Editing a minibinder against a Sphingomonas cellulose synthase

The target is a cellulose synthase from Sphingomonas, possibly a single domain of it: MNAMSEWSTDNATETTAASLLLGSIVAEVGGGATTAQRRAFFRAVGARIAGAHPVGDAQDIAALATSINRLWREHDCGEVRFELAEDGLLITHTGFARRLAPILGGATEKTLRPLLEGAYDAWLHTLGSGADLTTRTLWWSDTEARLKHGR

The starting binder has 66 residues: MTEKEKRKKRQEQIVEFFKILLPLMKDLLGQMIKDGNDPEKVKRFAEFIPPAAEALKEIKEEEKKS

Here is the predicted structure of the unmutated complex.
């Protein structure tokens, strides 16, 4: 944060027709769907995002991170890094919620958590991860999500 | 990037995201019916989809004019 405060207004609260529509869609999904249906819906959204941004030529986890981070940086959705673990792939995504949390409010985690699970699950399956492996969230905050892809 | 350019980019990103959301909302409606969700909630959700699609068209038209 620099001393020139003019930029903070654009980041704090902005209401546009698109932001109001997104907030309304999320609210109506939450009001009509069960918890399981809502999770499946946002996992499907994440999978569609991943399908629109294929990573099929990545040959290692560094190349995968580079490819996905091109998408995240282009859309101001933070940054991911991967780490191999004994029993799977650890996924750390910082800054994903930054632009969306003001719009989503209390629905932020329950919307974005399954969305990230769906996206990373889809990317990893297209790279040959087994169909019985899944992506789940280990820890969530508005600044960082930690996920794991494994059994 | 200017504040005007930031707002336009954000709006374009949200419009692209809606292209993913709206078809999936129709799929969700189908699942809600199949699972026997509360009929009043299902009706409310179904009635929301056409105005949401119309609102998206209006946002896209305003984007082109700017």
């Amino acid at each position: 944060m620099n001393a020139m405060s003019e930029w903070s207004t654009d980041n704090a609260t902005e209401t546009t027709a698109a932001s109001l529509l997104l907030g309304s869609i999320v609210a109506e999904v939450g009001g009509g769907a069960t918890t399981a249906q809502r999770r499946a819906f946002f996992r499907a959204v994440g999978a569609r995002i991943a399908g629109a941004h294929p990573v099929g030529d990545a040959q290692d986890i560094a190349a995968l991170a580079t490819s996905i981070n091109r998408l995240w940086r282009e859309h101001d959705c933070g940054e991911v890094r991967f780490e191999l673990a004994e029993d799977g792939l650890l996924i750390t995504h910082t800054g994903f919620a930054r632009r969306l949390a003001p719009i989503l409010g209390g629905a932020t985690e329950k919307t974005l958590r399954p969305l990230l699970e769906g996206a990373y699950d889809a990317w990893l399956h297209t790279l040959g991860s087994g169909a019985d492996l899944t992506t789940r969230t280990l820890w969530w905050s508005d600044t960082e999500a930690r996920l794991k892809h494994g059994r | 990037m200017t504040e005007k350019e930031k707002r336009k980019k954000r709006q374009e990103q949200i419009v692209e995201f809606f292209k993913i959301l709206l078809p999936l909302m129709k799929d969700l409606l189908g699942q809600m019916i199949k699972d026997g969700n509360d009929p009043e909630k299902v009706k409310r959700f179904a009635e929301f989809i056409p105005p949401a699609a119309e609102a998206l068209k209006e946002i896209k038209e305003e984007e082109k004019k700017s």

The site is a mostly helical surface. Target Ala18, Leu21, Leu22, Ile25, Val29, Phe41 and Val45 form a nonpolar stretch, bordered by polar residues that include Glu28, Gln37, His75 and Arg99. The binder lays two helices across it, joined by a short loop.

The structures and the effects on binding described here all come from computation, and none has been measured. Each round edits the template, meaning the best design so far, and is judged against it.

Round 1 makes R10Q in the binder's first helix, and predicted binding is essentially unchanged. Arg10 forms a salt bridge with target Glu14 but also lies near the positively charged target Arg99. Glutamine only grazes Arg99, so losing an attraction and a repulsion together may roughly cancel. The starting design remains the template.

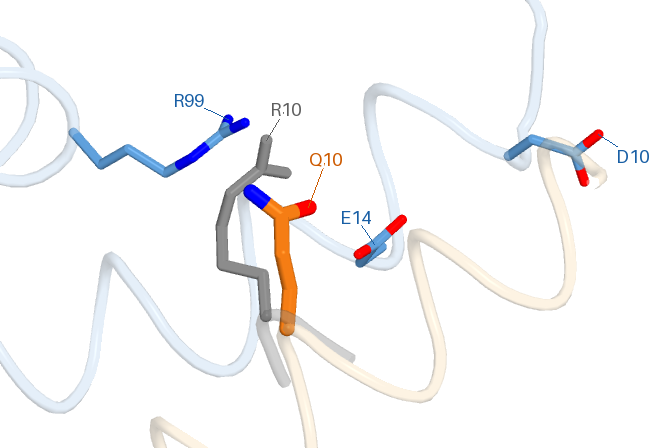
R10Q is shown with the old side chain in gray, the new one in orange, and target Asp10, Glu14 and Arg99 in blue. Here and below, any dashes link polar atoms that lie close in one sampled model; the description keeps to bonds found in a majority of the models.

Round 2 tries N37H+L56F, which is predicted to diminish binding sharply. In the binder's loop, Asn37 hydrogen-bonds to target Gln37 and the backbone of target Gly32, whereas histidine makes neither bond. Binder position 56 only brushes target Leu21 with either side chain. The lost loop bonds are the likelier cause, although the edits are not tested separately. Both are discarded.

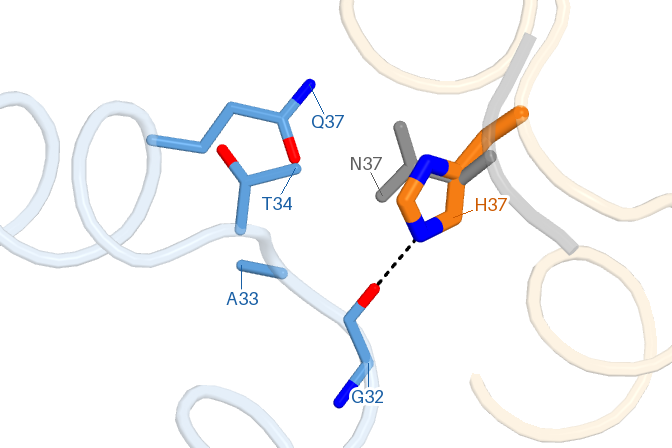
N37H is shown with target Gly32, Ala33, Thr34 and Gln37.

In round 3, K6E comes out level with the template in the prediction. Lys6, early in the first helix, scarcely reaches target Trp7. Glutamate gains a salt bridge to target Arg99 but approaches the negative target Asp76, which may offset the benefit. Lys6 stays.

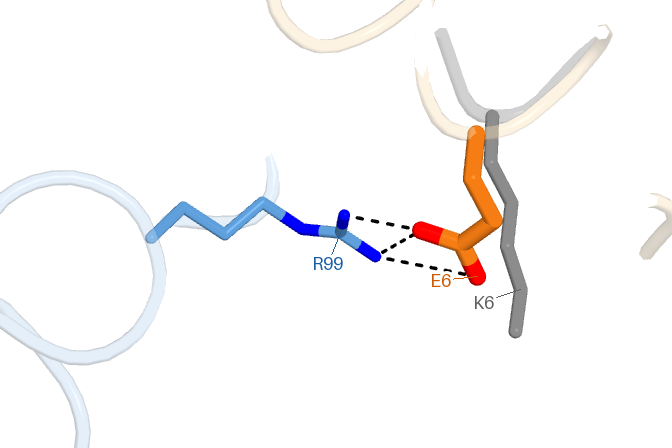
K6E is shown near target Arg99, with the old binder laid onto the new pose.

Round 4 introduces F18W and is expected to reduce affinity. Binder Phe18 rests against target Ala18, Leu21, Leu22 and Ile25. Tryptophan keeps only Leu21 and Ile25, and binder Ala55 also loses its contact with Leu21. The larger ring seems to fit this nonpolar patch poorly, and the edit is dropped.

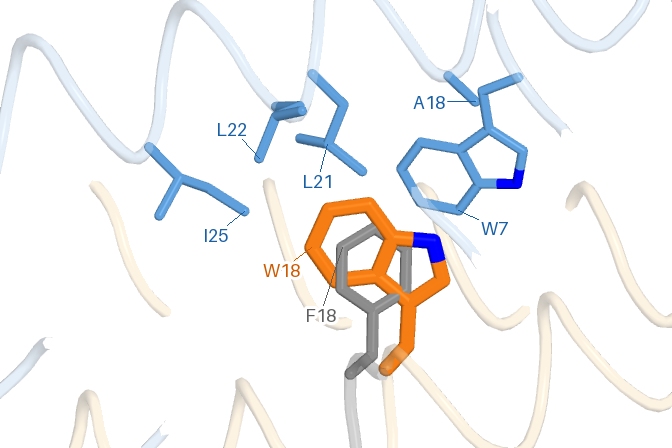
F18W is shown with target Trp7, Ala18, Leu21, Leu22 and Ile25.

The edit in round 5, K41A, is predicted to be tolerated, without a gain. Lys41, in the second helix, lies at the fringe of target Gly31 and Gly32, and alanine still skims Gly32. The long charged side chain apparently contributes little. The template is unchanged.

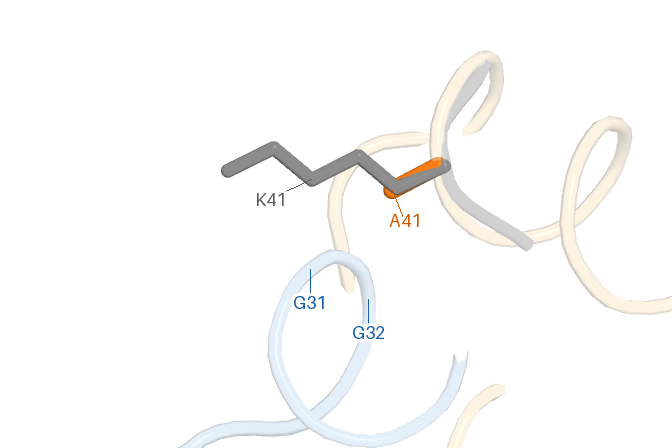
K41A is shown beside target Gly31 and Gly32.

Round 6 tests K6R, with no appreciable effect on predicted affinity. Arginine preserves the charge but trades lysine's faint touch on target Trp7 for no lasting contact, consistent with a peripheral position. It is not adopted.

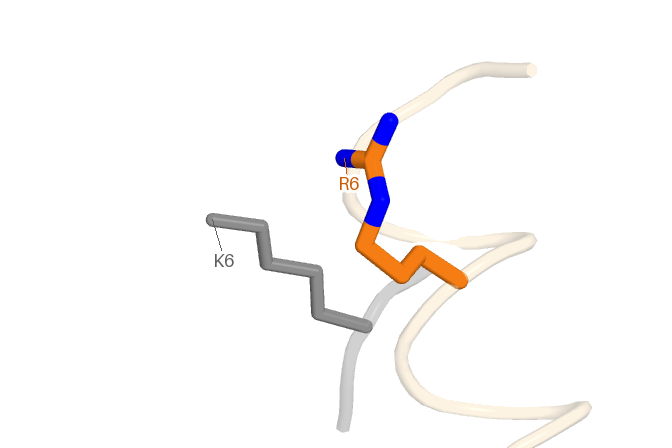
K6R is shown with the old binder laid onto the new pose and no target residue close enough to draw.

Round 7 combines F17G+L28F, a pair predicted to be severely damaging. Both positions lie in the first helix, where Phe17 contacts target Leu22, Val45, Ile49 and Leu115, and Leu28 contacts target Val29, Ala33, Gln37 and Phe41. The edited binder cannot be placed reliably, so its contacts are unknown. Glycine removes a large nonpolar group and tends to destabilize helices, while phenylalanine may crowd the space that leucine fills. Either could be responsible, and neither is kept.

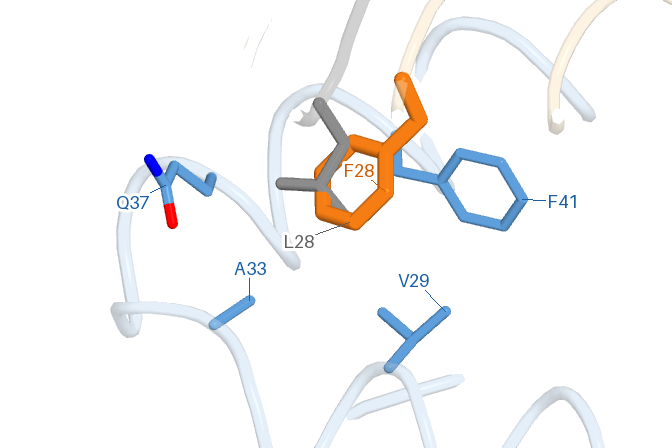
L28F is shown with target Val29, Ala33, Gln37 and Phe41.

With L24Y+D35P, round 8 comes out far behind in the prediction. Binder Leu24 nestles against target Phe41, Ala44, Val45 and Arg48, and binder Asp35 hydrogen-bonds to target Gln37. No dependable arrangement emerges for the variant. Tyrosine may be too bulky, and proline, lacking both the carboxylate and a backbone amide hydrogen, may distort the end of the first helix. The template stands.

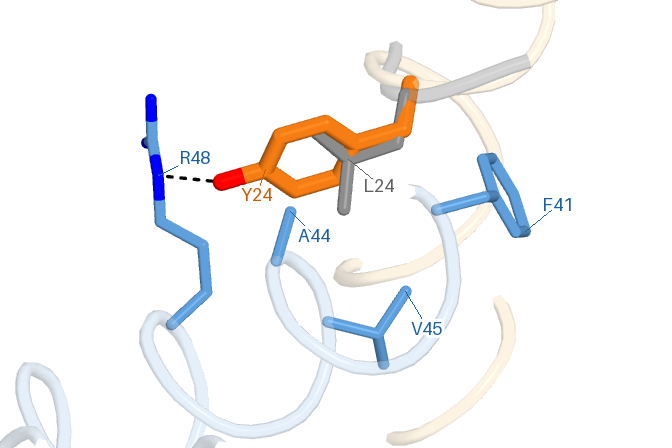
L24Y is shown with target Phe41, Ala44, Val45 and Arg48.

Round 9 makes R10L+L56V, which is predicted to improve binding. Leu10 gives up the salt bridge to target Glu14 and lies against target Arg99, whose side chain has a nonpolar stem. Binder Ile14 gains contacts with target Ser19 and Leu22, while Val56, like the leucine before it, hardly meets target Leu21. Since glutamine at position 10 removes the charge without benefit, added packing is a plausible explanation, though Val56 may contribute. Both edits enter the template.

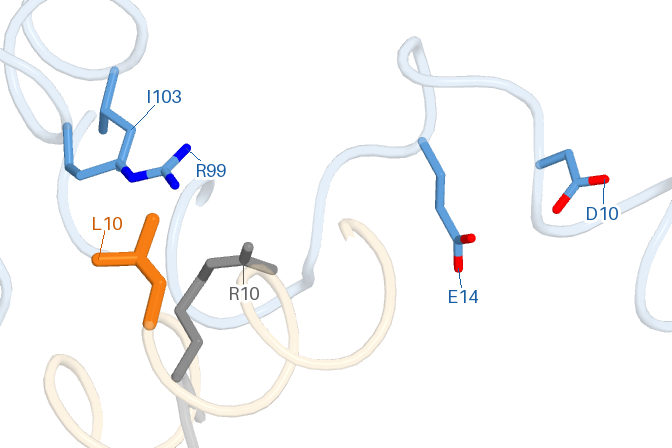
R10L is shown with target Asp10, Glu14, Arg99 and Ile103.

In round 10, F17V+N37L is expected to reduce affinity greatly. Valine is much smaller than the Phe17 ring that reaches target Leu22, Val45 and Ile49, and leucine's side chain cannot reproduce the hydrogen bonds from Asn37 to target Gly32 and Gln37. The variant's placement is too uncertain to show which matters more. It is set aside, like the earlier pairs that alter either position.

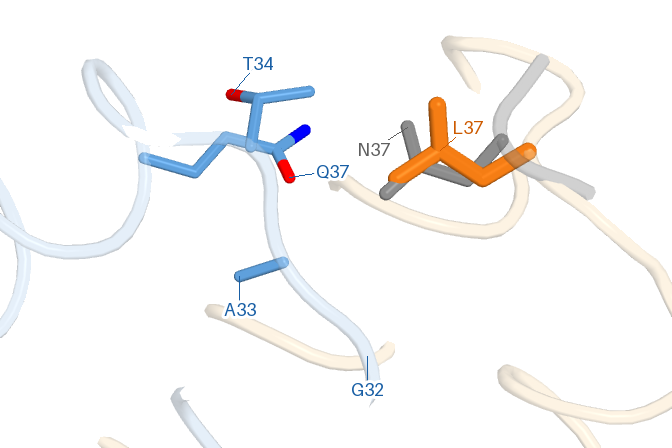
N37L is shown with target Gly32, Ala33, Thr34 and Gln37.

Round 11 places P51E in the second helix, and the prediction is about the same. Replacing a helical proline might be expected to help the fold, but neither proline nor glutamate maintains contact with the target here. Pro51 remains.

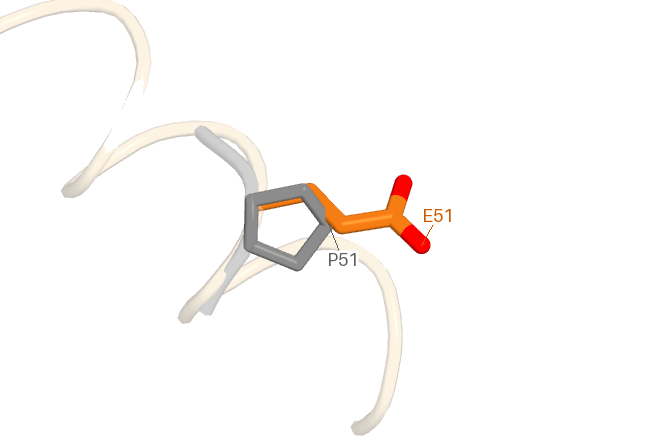
P51E is shown with no target residue near enough to draw.

Round 12 tries F45Y+F48A and is predicted to impair binding severely. On the second helix, Tyr45 retains the contacts of Phe45 with target Glu28 and Val29. Phe48 spans target Ser24, Ile25 and Glu28, but alanine reaches only Glu28. That lost coverage is the more evident explanation, although a cost from the tyrosine hydroxyl cannot be excluded. Both phenylalanines stay.

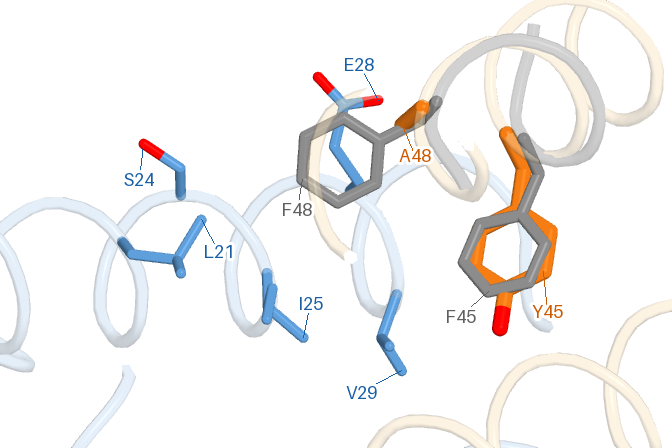
F45Y+F48A is shown with target Leu21, Ser24, Ile25, Glu28 and Val29.

Round 13 introduces F18I, which is expected to enhance affinity. Isoleucine meets the same target residues as phenylalanine: Ala18, Leu21, Leu22 and Ile25. Binder Gln11 gains hydrogen bonds to the backbone of target Ala17 and Ala18, although binder Gln13 loses its bond to target His75 and binder Ile20 leaves target Ile49. Taken with the tryptophan result, this suggests that a compact nonpolar side chain lets the helix settle better. Ile18 is carried forward.

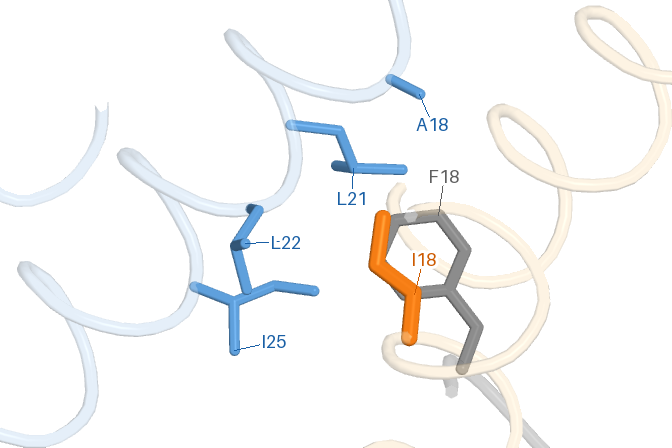
F18I is shown with target Ala18, Leu21, Leu22 and Ile25.

In round 14, Q13N+E63L comes out ahead in the prediction. Gln13 rests against target His75, and the shorter asparagine keeps that contact while adding a hydrogen bond to the His75 backbone. Binder position 63 has no persistent target contact before or after. Elsewhere, binder Ile59 gains contact with target Leu21, and Gln11 loses its recent backbone bonds. The Asn13 bond may explain the gain, but an indirect effect of Leu63 is possible. Both join the template.

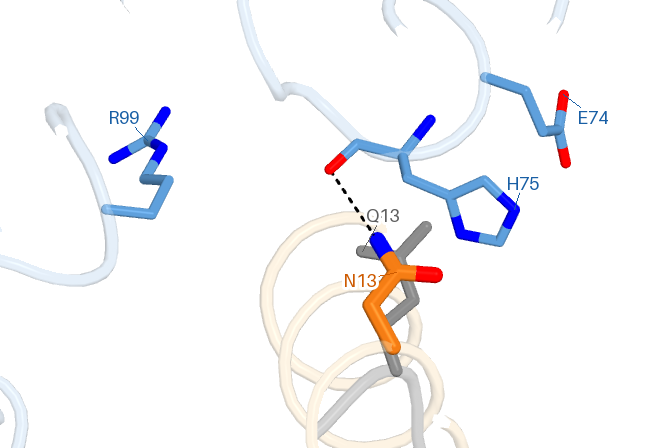
Q13N is shown with target Glu74, His75 and Arg99.

Round 15 tests K41I+R44N, leaving predicted binding much as it is. Ile41 sits more closely against target Gly32 than lysine does, while Asn44 forfeits the salt bridge from Arg44 to target Glu28. These changes may balance, or both may be minor. Neither is retained.

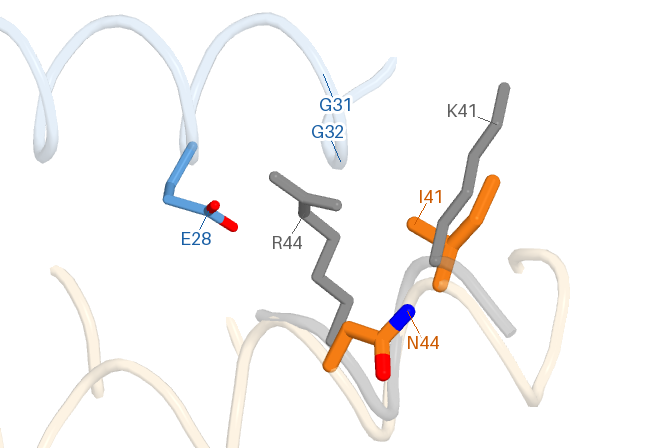
K41I+R44N is shown with target Glu28, Gly31 and Gly32.

The pair in round 16, Q11L+M32S, is predicted to diminish binding. Binder position 11 shifts from target Thr16 to target Asn11, Glu14 and Thr15. Binder Met32 covers target Gly32 and Ala33, whereas serine makes only glancing contacts. Binder Leu10 and Ile59 also lose their respective contacts with target Arg99 and Leu21. The lost packing may outweigh new polar interactions, including a salt bridge from binder Arg7 to target Asp10. The pair is dropped.

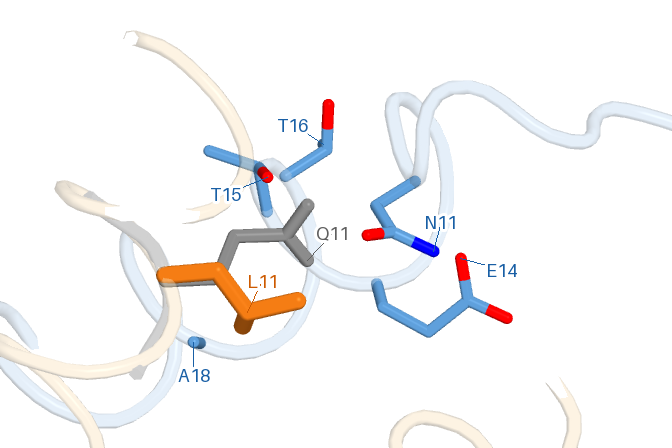
Q11L is shown with target Asn11, Glu14, Thr15, Thr16 and Ala18.

Round 17 makes Q11T+L28S, which falls far behind in the prediction. Thr11 exchanges target Thr16 for Glu14 and Thr15, hydrogen-bonding to the latter. Ser28 merely grazes target Phe41, vacating the space that leucine fills among target Val29, Ala33, Gln37 and Phe41. Nearby, binder Met25, Met32 and Asp35 lose interactions with target Ile25, Gly32 and Gln37, respectively. This cluster of losses points toward the small, polar serine, without isolating it. Neither edit is kept.

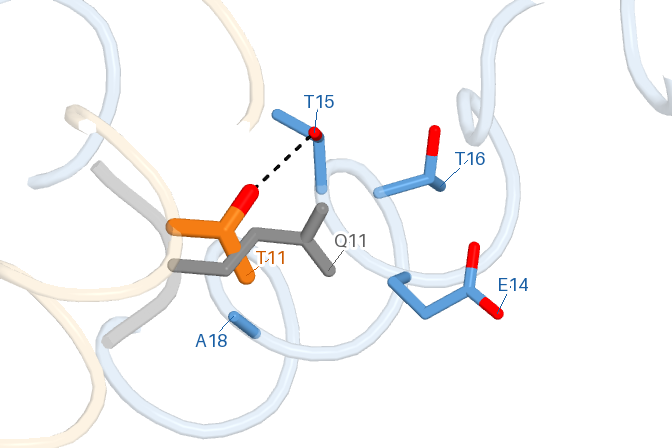
Q11T is shown with target Glu14, Thr15, Thr16 and Ala18.

The best design is the template from round 14, carrying R10L+Q13N+F18I+L56V+E63L, and it comes out far ahead of the start in the prediction, with a confidently modelled interface: MTEKEKRKKLQENIVEFIKILLPLMKDLLGQMIKDGNDPEKVKRFAEFIPPAAEAVKEIKEELKKS

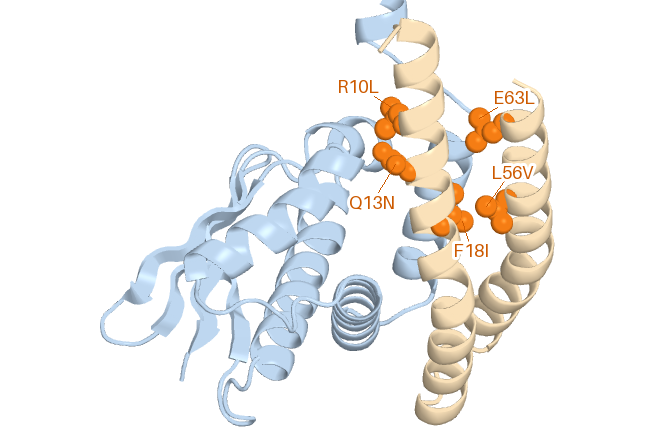
The final complex is shown with the target in pale blue, the binder in pale orange, and side chains that differ from the start as orange spheres.

Against this target, the predictions favor a continuous nonpolar face. Binder Ile14, Phe17, Ile18, Leu21, Leu24, Met25, Leu28 and Met32 supply it on the first helix, supported by Phe45, Phe48, Ala55 and Ile59 on the second. Fit appears to matter more than bulk: at position 18, where single edits allow a direct comparison, isoleucine is preferred to phenylalanine, and phenylalanine to tryptophan.

Around that face, the favored design has leucine at position 10 against target Arg99, asparagine at 13 for the backbone of target His75, and Asp35 and Asn37 as hydrogen-bonding partners for target Gln37. The edits tried at binder positions 6, 41, 44 and 51 make little predicted difference. On the less direct evidence of paired edits, the predictions argue against shrinking binder residues 17, 28, 32 or 48, placing aromatic rings at 24 or 28, introducing proline at 35, or giving up the hydrogen bonds of Asn37.